# Designing a nanobody against Protodermal factor 1

Target, Protodermal factor 1 from flowering plants (possibly a single domain): MGSVGLVGTLGGAFGVASVPGFGANISLQQALSNTRTDGLGELYREGTASLLNSMVNKRFPFTTKQVRDRFAAALSSNKAAAAQAHLFKLANEGKLKPRA

Starting nanobody: QVQLVESGGGLVQAGGSLRLSCAASGRTFSNNTMGWFRQAPGKERESVAAIIWIAGITHYADSVKGRFTISRDNSKNTVYLQMNSLKPEDTAVYYCAASKRILGLSPEGYDYWGQGTQVTVSS

In silico complex, binder last:
């Protein structure tokens, strides 16, 4: 198992120009530690955890590419963000079937 | 299996400090998250602090930010919780927990739990 280092900004890690609701470029530390209860805040928190999990666990329910793609698509609205955050949360908690 | 052993709890006056320790041992030790939780009588268990081991990322509940610090011993599989400026509201059983997964603030993903150590803060 390889080590996972801290990656710069949330936008950089996910390949998006900006992230709504947090200003220009929040760090992955800030995203993971945020305490917002709205869909975007939950997406940033759970999506960051899913990105890291996908890098260290080859059987994580989403590939790293899928995590990035789903994160970016979910930025379209707070409702889309909340729905995707819920799926990421289930994956992070080990409640979704691992990939083969 | 991973075994978690907490220590450092006790009775302390308001405004005082305590340092909790959690030693992890076992045949396989590849935990990606370790955390501290607490449960007061009649209340649900709540997250206090967590550290993602390999990234060094820390989390804190809002009620403890600025007063509590989670840290790790790089030479051992041990995490600490330094608790300063303690208040009677901090009285609870404190549990150490660990997971192989990288987790947010939820207790549901933690695989291993210690037996708990009592912290009592008198006014």
């Amino acid at each position: 198992m390889g080590s996972v280092g801290l990656v710069g900004t949330l936008g950089g890690a996910f390949g998006v120009a900006s992230v709504p609701g947090f200003g220009a470029n929040i760090s992955l530390q800030q995203a993971l530690s945020n305490t917002r209860t709205d869909g975007l805040g939950e997406l940033y928190r759970e999506g960051t955890a899913s990105l890291l999990n996908s890098m260290v666990n080859k059987r994580f329910p989403f590939t790293t590419k899928q995590v990035r793609d789903r994160f970016a698509a979910a930025l379209s609205s707070n409702k889309a963000a909340a729905a995707q955050a819920h799926l990421f949360k289930l994956a992070n908690e080990g409640k979704l079937k691992p990939r083969a | 299996q991973v075994q978690l052993v907490e220590s450092g709890g006790g009775l302390v006056q308001a405004g005082g400090s305590l340092r909790l320790s959690c030693a992890a041992s076992g045949r396989t030790f590849s935990n990606n998250t370790m955390g501290w939780f607490r449960q007061a009588p009649g209340k649900e268990r709540e997250s206090v602090a967590a550290i993602i081991w390999i990234a060094g990322i820390t989390h804190y509940a809002d009620s403890v930010k600025g007063r509590f610090t989670i840290s790790r011993d790089n030479s051992k599989n041990t995490v600490y919780l330094q608790m300063n400026s303690l208040k009677p509201e901090d009285t609870a059983v404190y549990y150490c927990a660990a997971s192989k997964r990288i987790l947010g603030l939820s207790p549901e993903g933690y695989d291993y739990w210690g037996q708990g150590t009592q912290v009592t803060v008198s006014s």

The site is largely helical. The binder's CDR2 loop meets target Q29, L32 and S33. In CDR3, binder I102 nestles against target A49, L52 and N53, while its neighbors reach target R45, N92, E93 and G94. Numbering is sequential along each chain, without an antibody scheme, and all replacements are in the binder.

Both the structures and the binding effects are computed, with no experimental test. Each design is built from and compared with the best so far, called the reference.

## I52T+R101N+G109L

What does I52T+R101N+G109L do to the starting nanobody?

Result: Predicted binding is greatly reduced. In the reference, binder I52 rests on target L32, binder R101 hydrogen-bonds to the backbone of target N92, and binder G109 grazes target E93. The variant cannot be placed reliably, so its contacts cannot reveal which replacement is responsible.

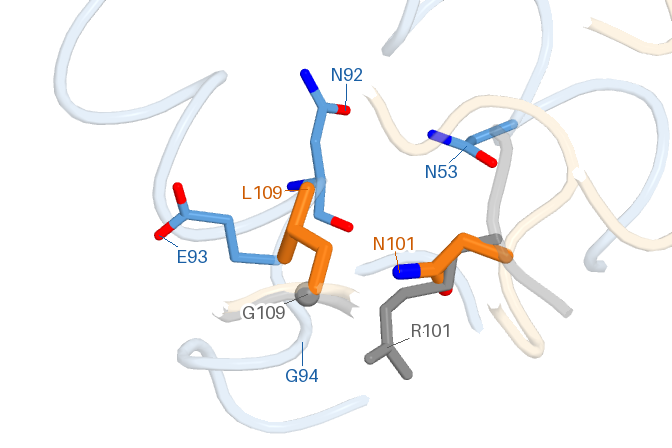
R101N+G109L overlaid on the reference pose near target N92, E93 and G94, with old side chains gray, new ones orange and target residues blue. Only one of the repeated predictions is pictured each time, with dashes for its possible hydrogen bonds; the text counts only contacts that most of the models share.

## I54L+I102L+G109L

How do the three leucines of I54L+I102L+G109L fare?

Result: They are predicted to destabilize the complex severely. Binder I102 originally fits against target A49, L52 and N53, while binder I54 only brushes target V56. Leucine keeps the hydrophobicity but moves the branch point, which might spoil the fit. However, no dependable pose emerges, and G109L could equally be the cause.

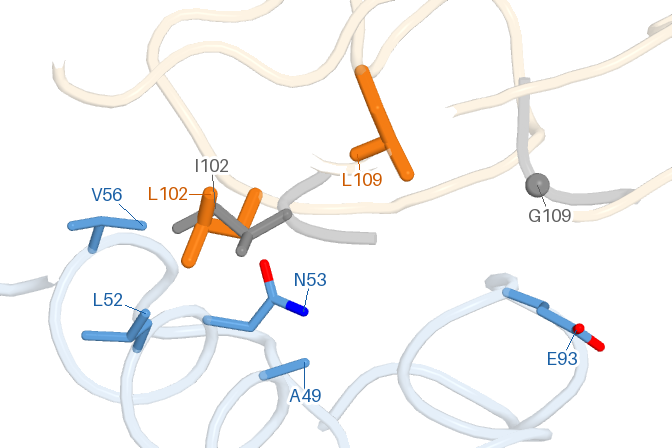
I102L+G109L with target A49, L52, N53, V56 and E93.

## I57Y+G109V

What happens when I57Y+G109V enlarges two residues?

Result: The predicted effect is strongly negative. Binder I57 lies against target Q29 and L32 in the reference, and binder G109 sits near target E93. Either larger residue might crowd the interface, but the variant's placement is too uncertain to tell.

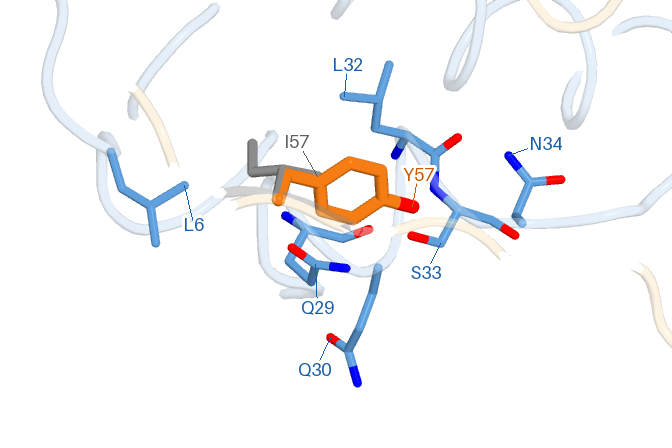
I57Y overlaid on the reference pose near target Q29, L32 and S33.

## N32R+I52V+A55L

How does N32R+I52V+A55L, spanning CDR1 and CDR2, affect the complex?

Result: Predicted binding is improved, and this design becomes the reference. Binder R32 settles against target V56, which the asparagine hardly reached. Binder L55 meets target L6 and L52, whereas alanine only skimmed target V4. The smaller binder V52 retains little contact with target L32, and binder T58 loses its backbone hydrogen bond to target S33. The added nonpolar contact plausibly outweighs these losses, although no single replacement can take the credit.

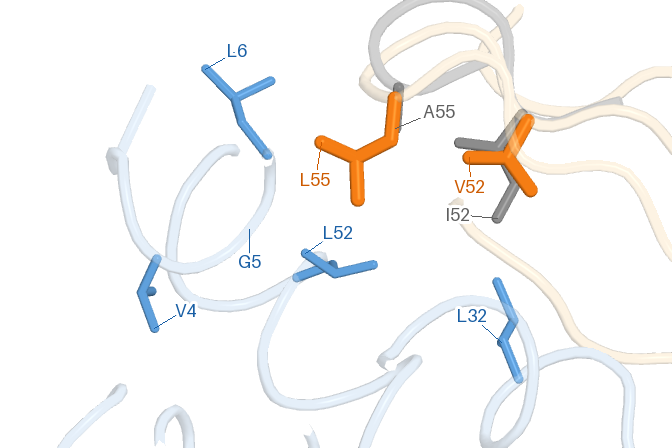
I52V+A55L with target V4, L6, L32 and L52.

## I54V+I57T+L103P

What follows from I54V+I57T+L103P?

Result: The combination is computed to be highly unfavorable. Binder T57 keeps target Q29 but loses target L32, and binder P103 only grazes target E46 and N92, where leucine sat firmly against N92. Binder position 54 has no lasting contact before or after. Proline may also distort CDR3 by restricting its backbone.

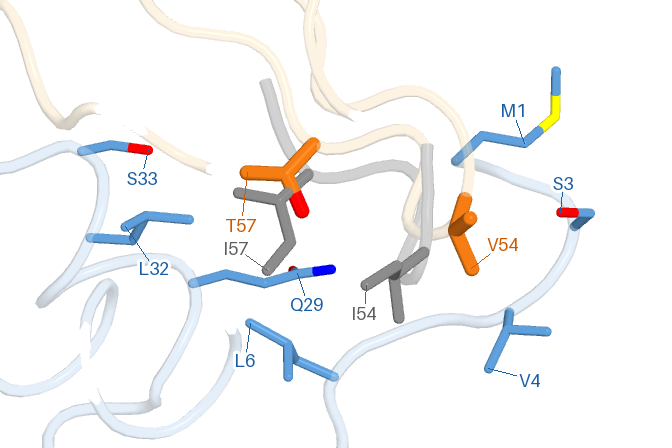
I54V+I57T with target M1, V4, Q29, L32 and S33.

## G56D+L105F

What comes of adding an acid and an aromatic ring with G56D+L105F?

Result: The pair is expected to enhance affinity and is carried into the new reference. The contacts do not explain why. Binder position 56 has no persistent target partner either way, binder F105 gives up leucine's contact with target T35, and binder D62 loses a hydrogen bond to that same threonine.

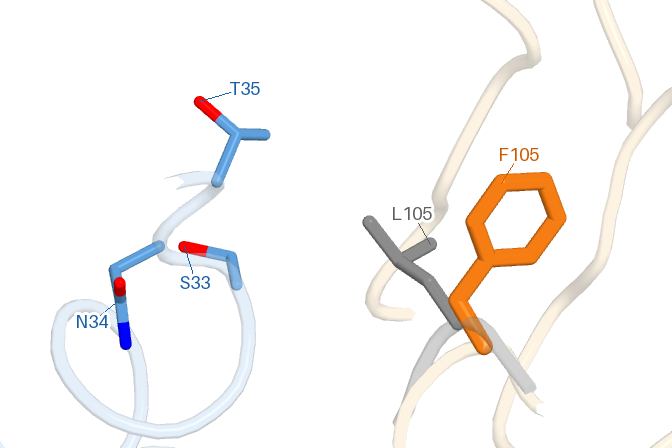
L105F with target S33, N34 and T35.

## I57G

What does removing a side chain with I57G do?

Result: Predicted binding is essentially unchanged, so the reference stays. Binder I57 covers target Q29, L32 and S33, while glycine keeps only a light touch on Q29. Meanwhile, binder L55 gains contact with target L52, and the backbone of binder T58 hydrogen-bonds to target S33. These adjustments may compensate for the missing side chain.

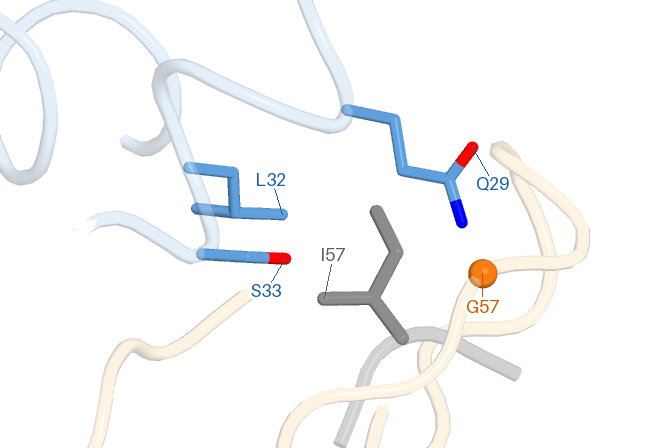
I57G with target Q29, L32 and S33.

## I57F+S106A

How does I57F+S106A compare with the reference?

Result: It is predicted to destabilize the complex. Binder F57 keeps target Q29 but trades target L32 and S33 for L28. Alanine lacks the hydroxyl with which binder S106 hydrogen-bonds to target E93, and the salt bridge between binder E108 and target K95 also disappears. These polar losses may matter, but their effect cannot be separated from the ring's.

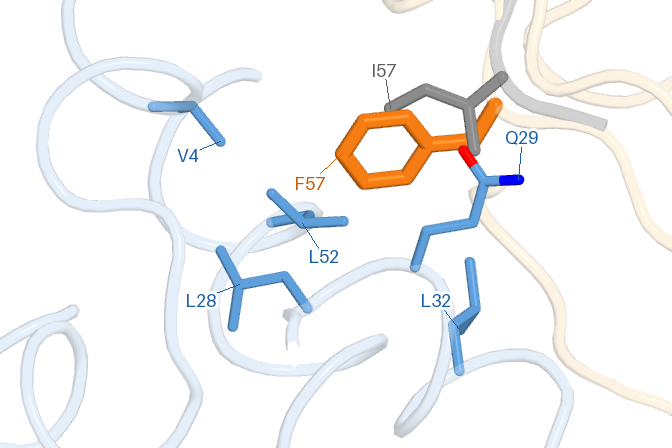
I57F, with the reference overlaid on the new pose, near target L28, Q29, L32 and L52.

## R32W

What is the effect of the single replacement R32W?

Result: It is expected to reduce affinity sharply. Binder R32 lies against target V56, whereas tryptophan finds no stable partner. Arginine's flexible chain may reach a surface that the rigid ring cannot, so greater hydrophobicity does not guarantee contact with a valine.

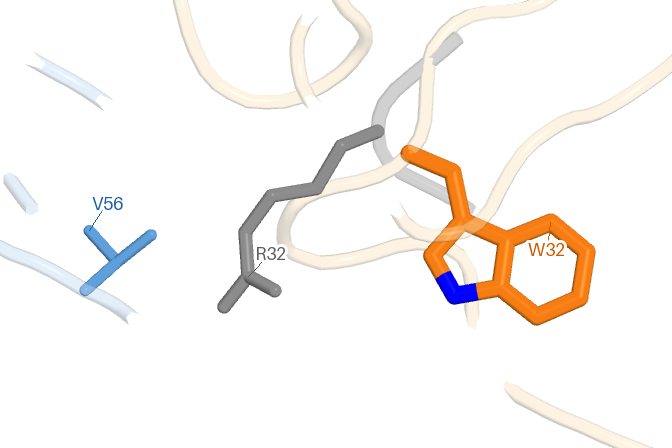
R32W with target V56.

## G109E

What happens when G109E places an acid in CDR3?

Result: The predicted effect is large and negative. Binder G109 lies just within reach of target E93, and the variant has no trustworthy pose. Repulsion between glutamates is possible, but designs containing neutral leucine or valine here also fare badly. A need for glycine's small size or backbone freedom would fit them all.

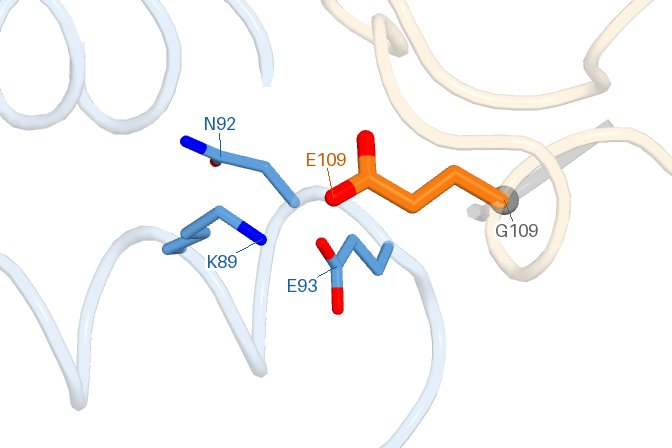
G109E overlaid on the reference pose near target K89, N92 and E93.

## I54M+L103F+S106G

How does the complex respond to I54M+L103F+S106G?

Result: Predicted binding is much reduced. In the reference, binder I54 contacts target M1, binder L103 brushes target N92 and E93, and binder S106 hydrogen-bonds to E93. Glycine cannot supply that side-chain bond, but without a reliable pose the contribution of each replacement remains unknown.

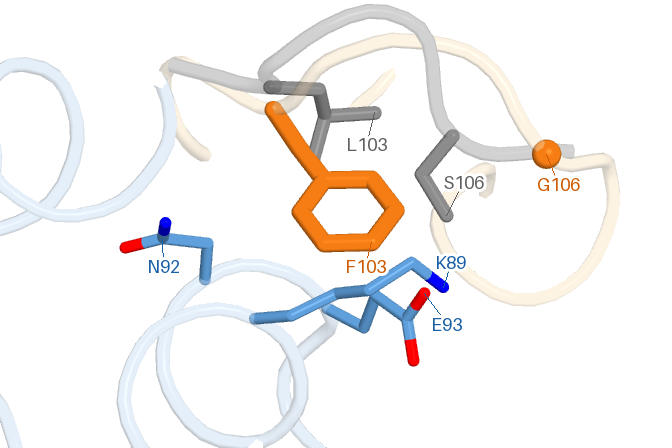
L103F+S106G overlaid on the reference pose near target K89, N92 and E93.

## R32M+I54S+G109R

What does relocating a positive charge with R32M+I54S+G109R do?

Result: This design is computed to be very unfavorable. Binder R109 forms salt bridges with target E46 and E93 but also approaches the like-charged target R45. Binder M32 loses target V56, and binder S54 leaves target M1 to graze V56.

The pose shifts. Despite some new packing, binder I57 parts from target L32, binder H59 from target S33, and binder R101 loses its hydrogen bond to target N92. New salt bridges apparently need not repay disruption elsewhere.

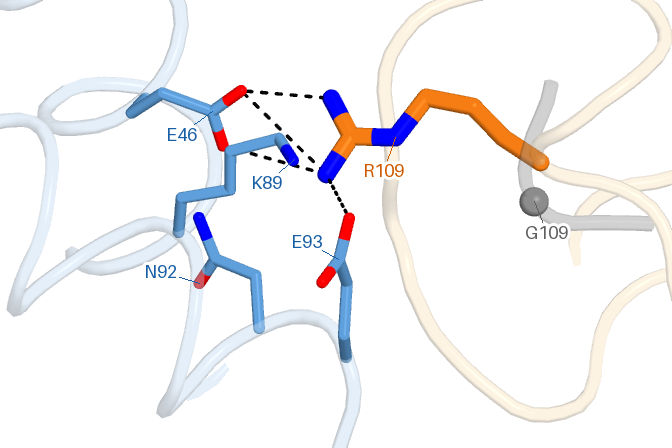
G109R, with the reference overlaid on the new pose, near target E46, K89, N92 and E93.

## L103K

What follows when L103K exchanges a hydrophobic residue for a charged one?

Result: The replacement is predicted to stabilize the complex and joins the reference. Leucine lightly touched target N92 and E93, while lysine, in a shifted pose, lightly touches target L32 and A49.

Binder I54 now meets target V56, binder L55 meets target L52, and the backbone of binder T58 hydrogen-bonds to target Q29. In exchange, binder R32 and H59 lose their packing against target V56 and S33, respectively, and binder R101 loses its hydrogen bond to target N92. With no salt bridge from the lysine to the target, the benefit probably comes through repositioning.

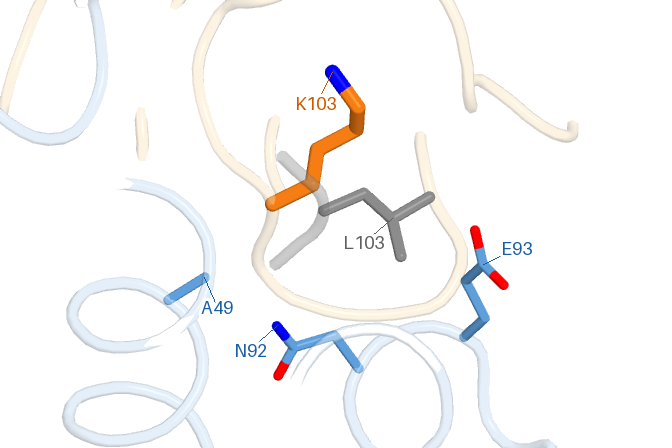
L103K with target A49, N92 and E93.

## I54A+G104S+S106R

How does I54A+G104S+S106R fare?

Result: A steep reduction in affinity is expected. Binder A54 still contacts target V56, binder S104 sits more firmly against target R45 than glycine did, and binder R106 reaches target T35, where serine had no lasting partner. Binder F105 loses target S33, but contacts are mostly gained, so they explain the outcome poorly. Replacing glycine might strain CDR3.

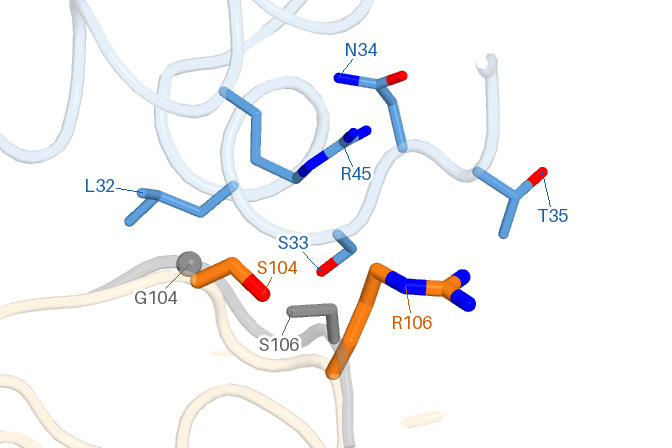
G104S+S106R with target L32, S33, T35 and R45.

## I57L+Y110F

What do the conservative replacements I57L+Y110F do?

Result: Their predicted effect is strongly negative. Binder L57 retains target Q29 but loses target L32, and binder position 110 has no steady contact either way. Binder R32 and R101 gain hydrogen bonds, yet the bond joining the backbones of binder F105 and target L32 breaks. A looser hold on L32 may be costly in this pose.

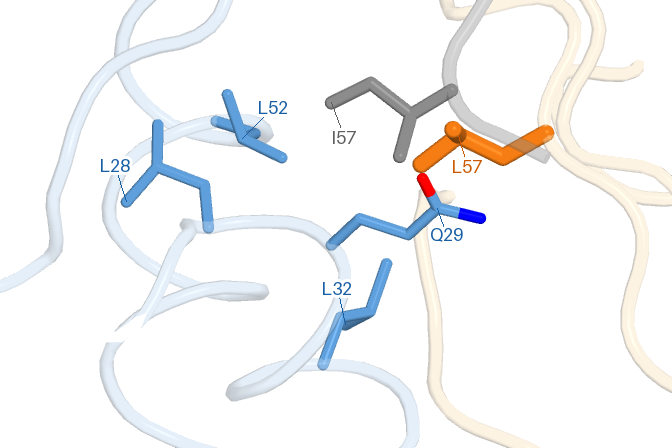
I57L with target L28, Q29, L32 and L52.

## I54A+S99A+Y110F

What comes of trimming three side chains with I54A+S99A+Y110F?

Result: Predicted binding is greatly reduced. Binder A54 loses target V56, although binder R32 regains it. Binder positions 99 and 110 lack stable target contacts before and after, yet binder F105 loses both its backbone hydrogen bond and its packing against target L32 and S33. The removed hydroxyls may help shape CDR3, but neither is tested alone.

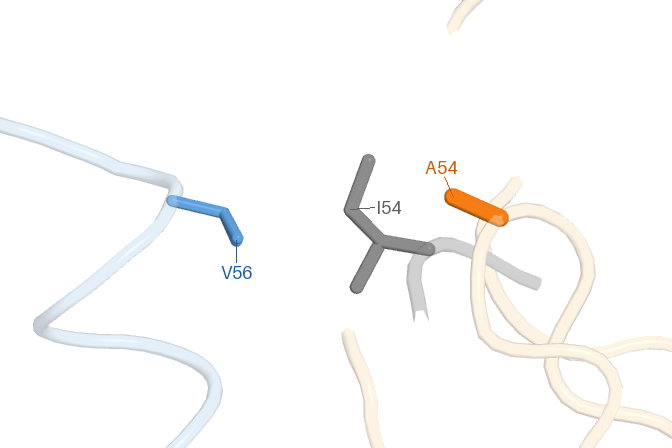
I54A with target V56.

## The overall best: N32R+I52V+A55L+G56D+L103K+L105F

This design has a confidently modeled interface, and its predicted binding is greatly improved over the start.

Final sequence: QVQLVESGGGLVQAGGSLRLSCAASGRTFSNRTMGWFRQAPGKERESVAAIVWILDITHYADSVKGRFTISRDNSKNTVYLQMNSLKPEDTAVYYCAASKRIKGFSPEGYDYWGQGTQVTVSS

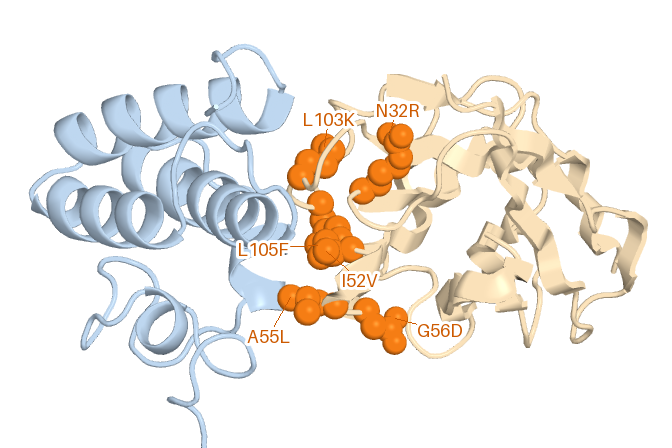
The whole final complex, with the target pale blue, the binder pale orange and side chains that differ from the start as orange spheres.

## What this target wants from a binder

The predictions favor hydrophobic, aliphatic side chains over target L52 and V56, supplied by binder I54, L55 and I102. Binder N31 also touches target V56, the backbone of binder I102 hydrogen-bonds to target N53, and the long side chain of binder R101 rests against target N92.

Around target Q29, L32 and S33, they favor nonpolar cover from binder I57 and F105, with hydrogen bonds from binder H59 and the backbones of binder T58 and F105. Isoleucine at 57 is dispensable in an earlier pose, whereas every design that erodes F105's final contacts is computed to be much less favorable. Lysine is preferred to leucine at binder position 103, apparently for its influence on the pose.

The predictions also favor keeping binder G109. Glutamate there and tryptophan at binder position 32 are the clearest things to avoid, since each is tested alone. Replacements at binder G104, S106 and Y110 also warrant caution, although that evidence comes only from combinations.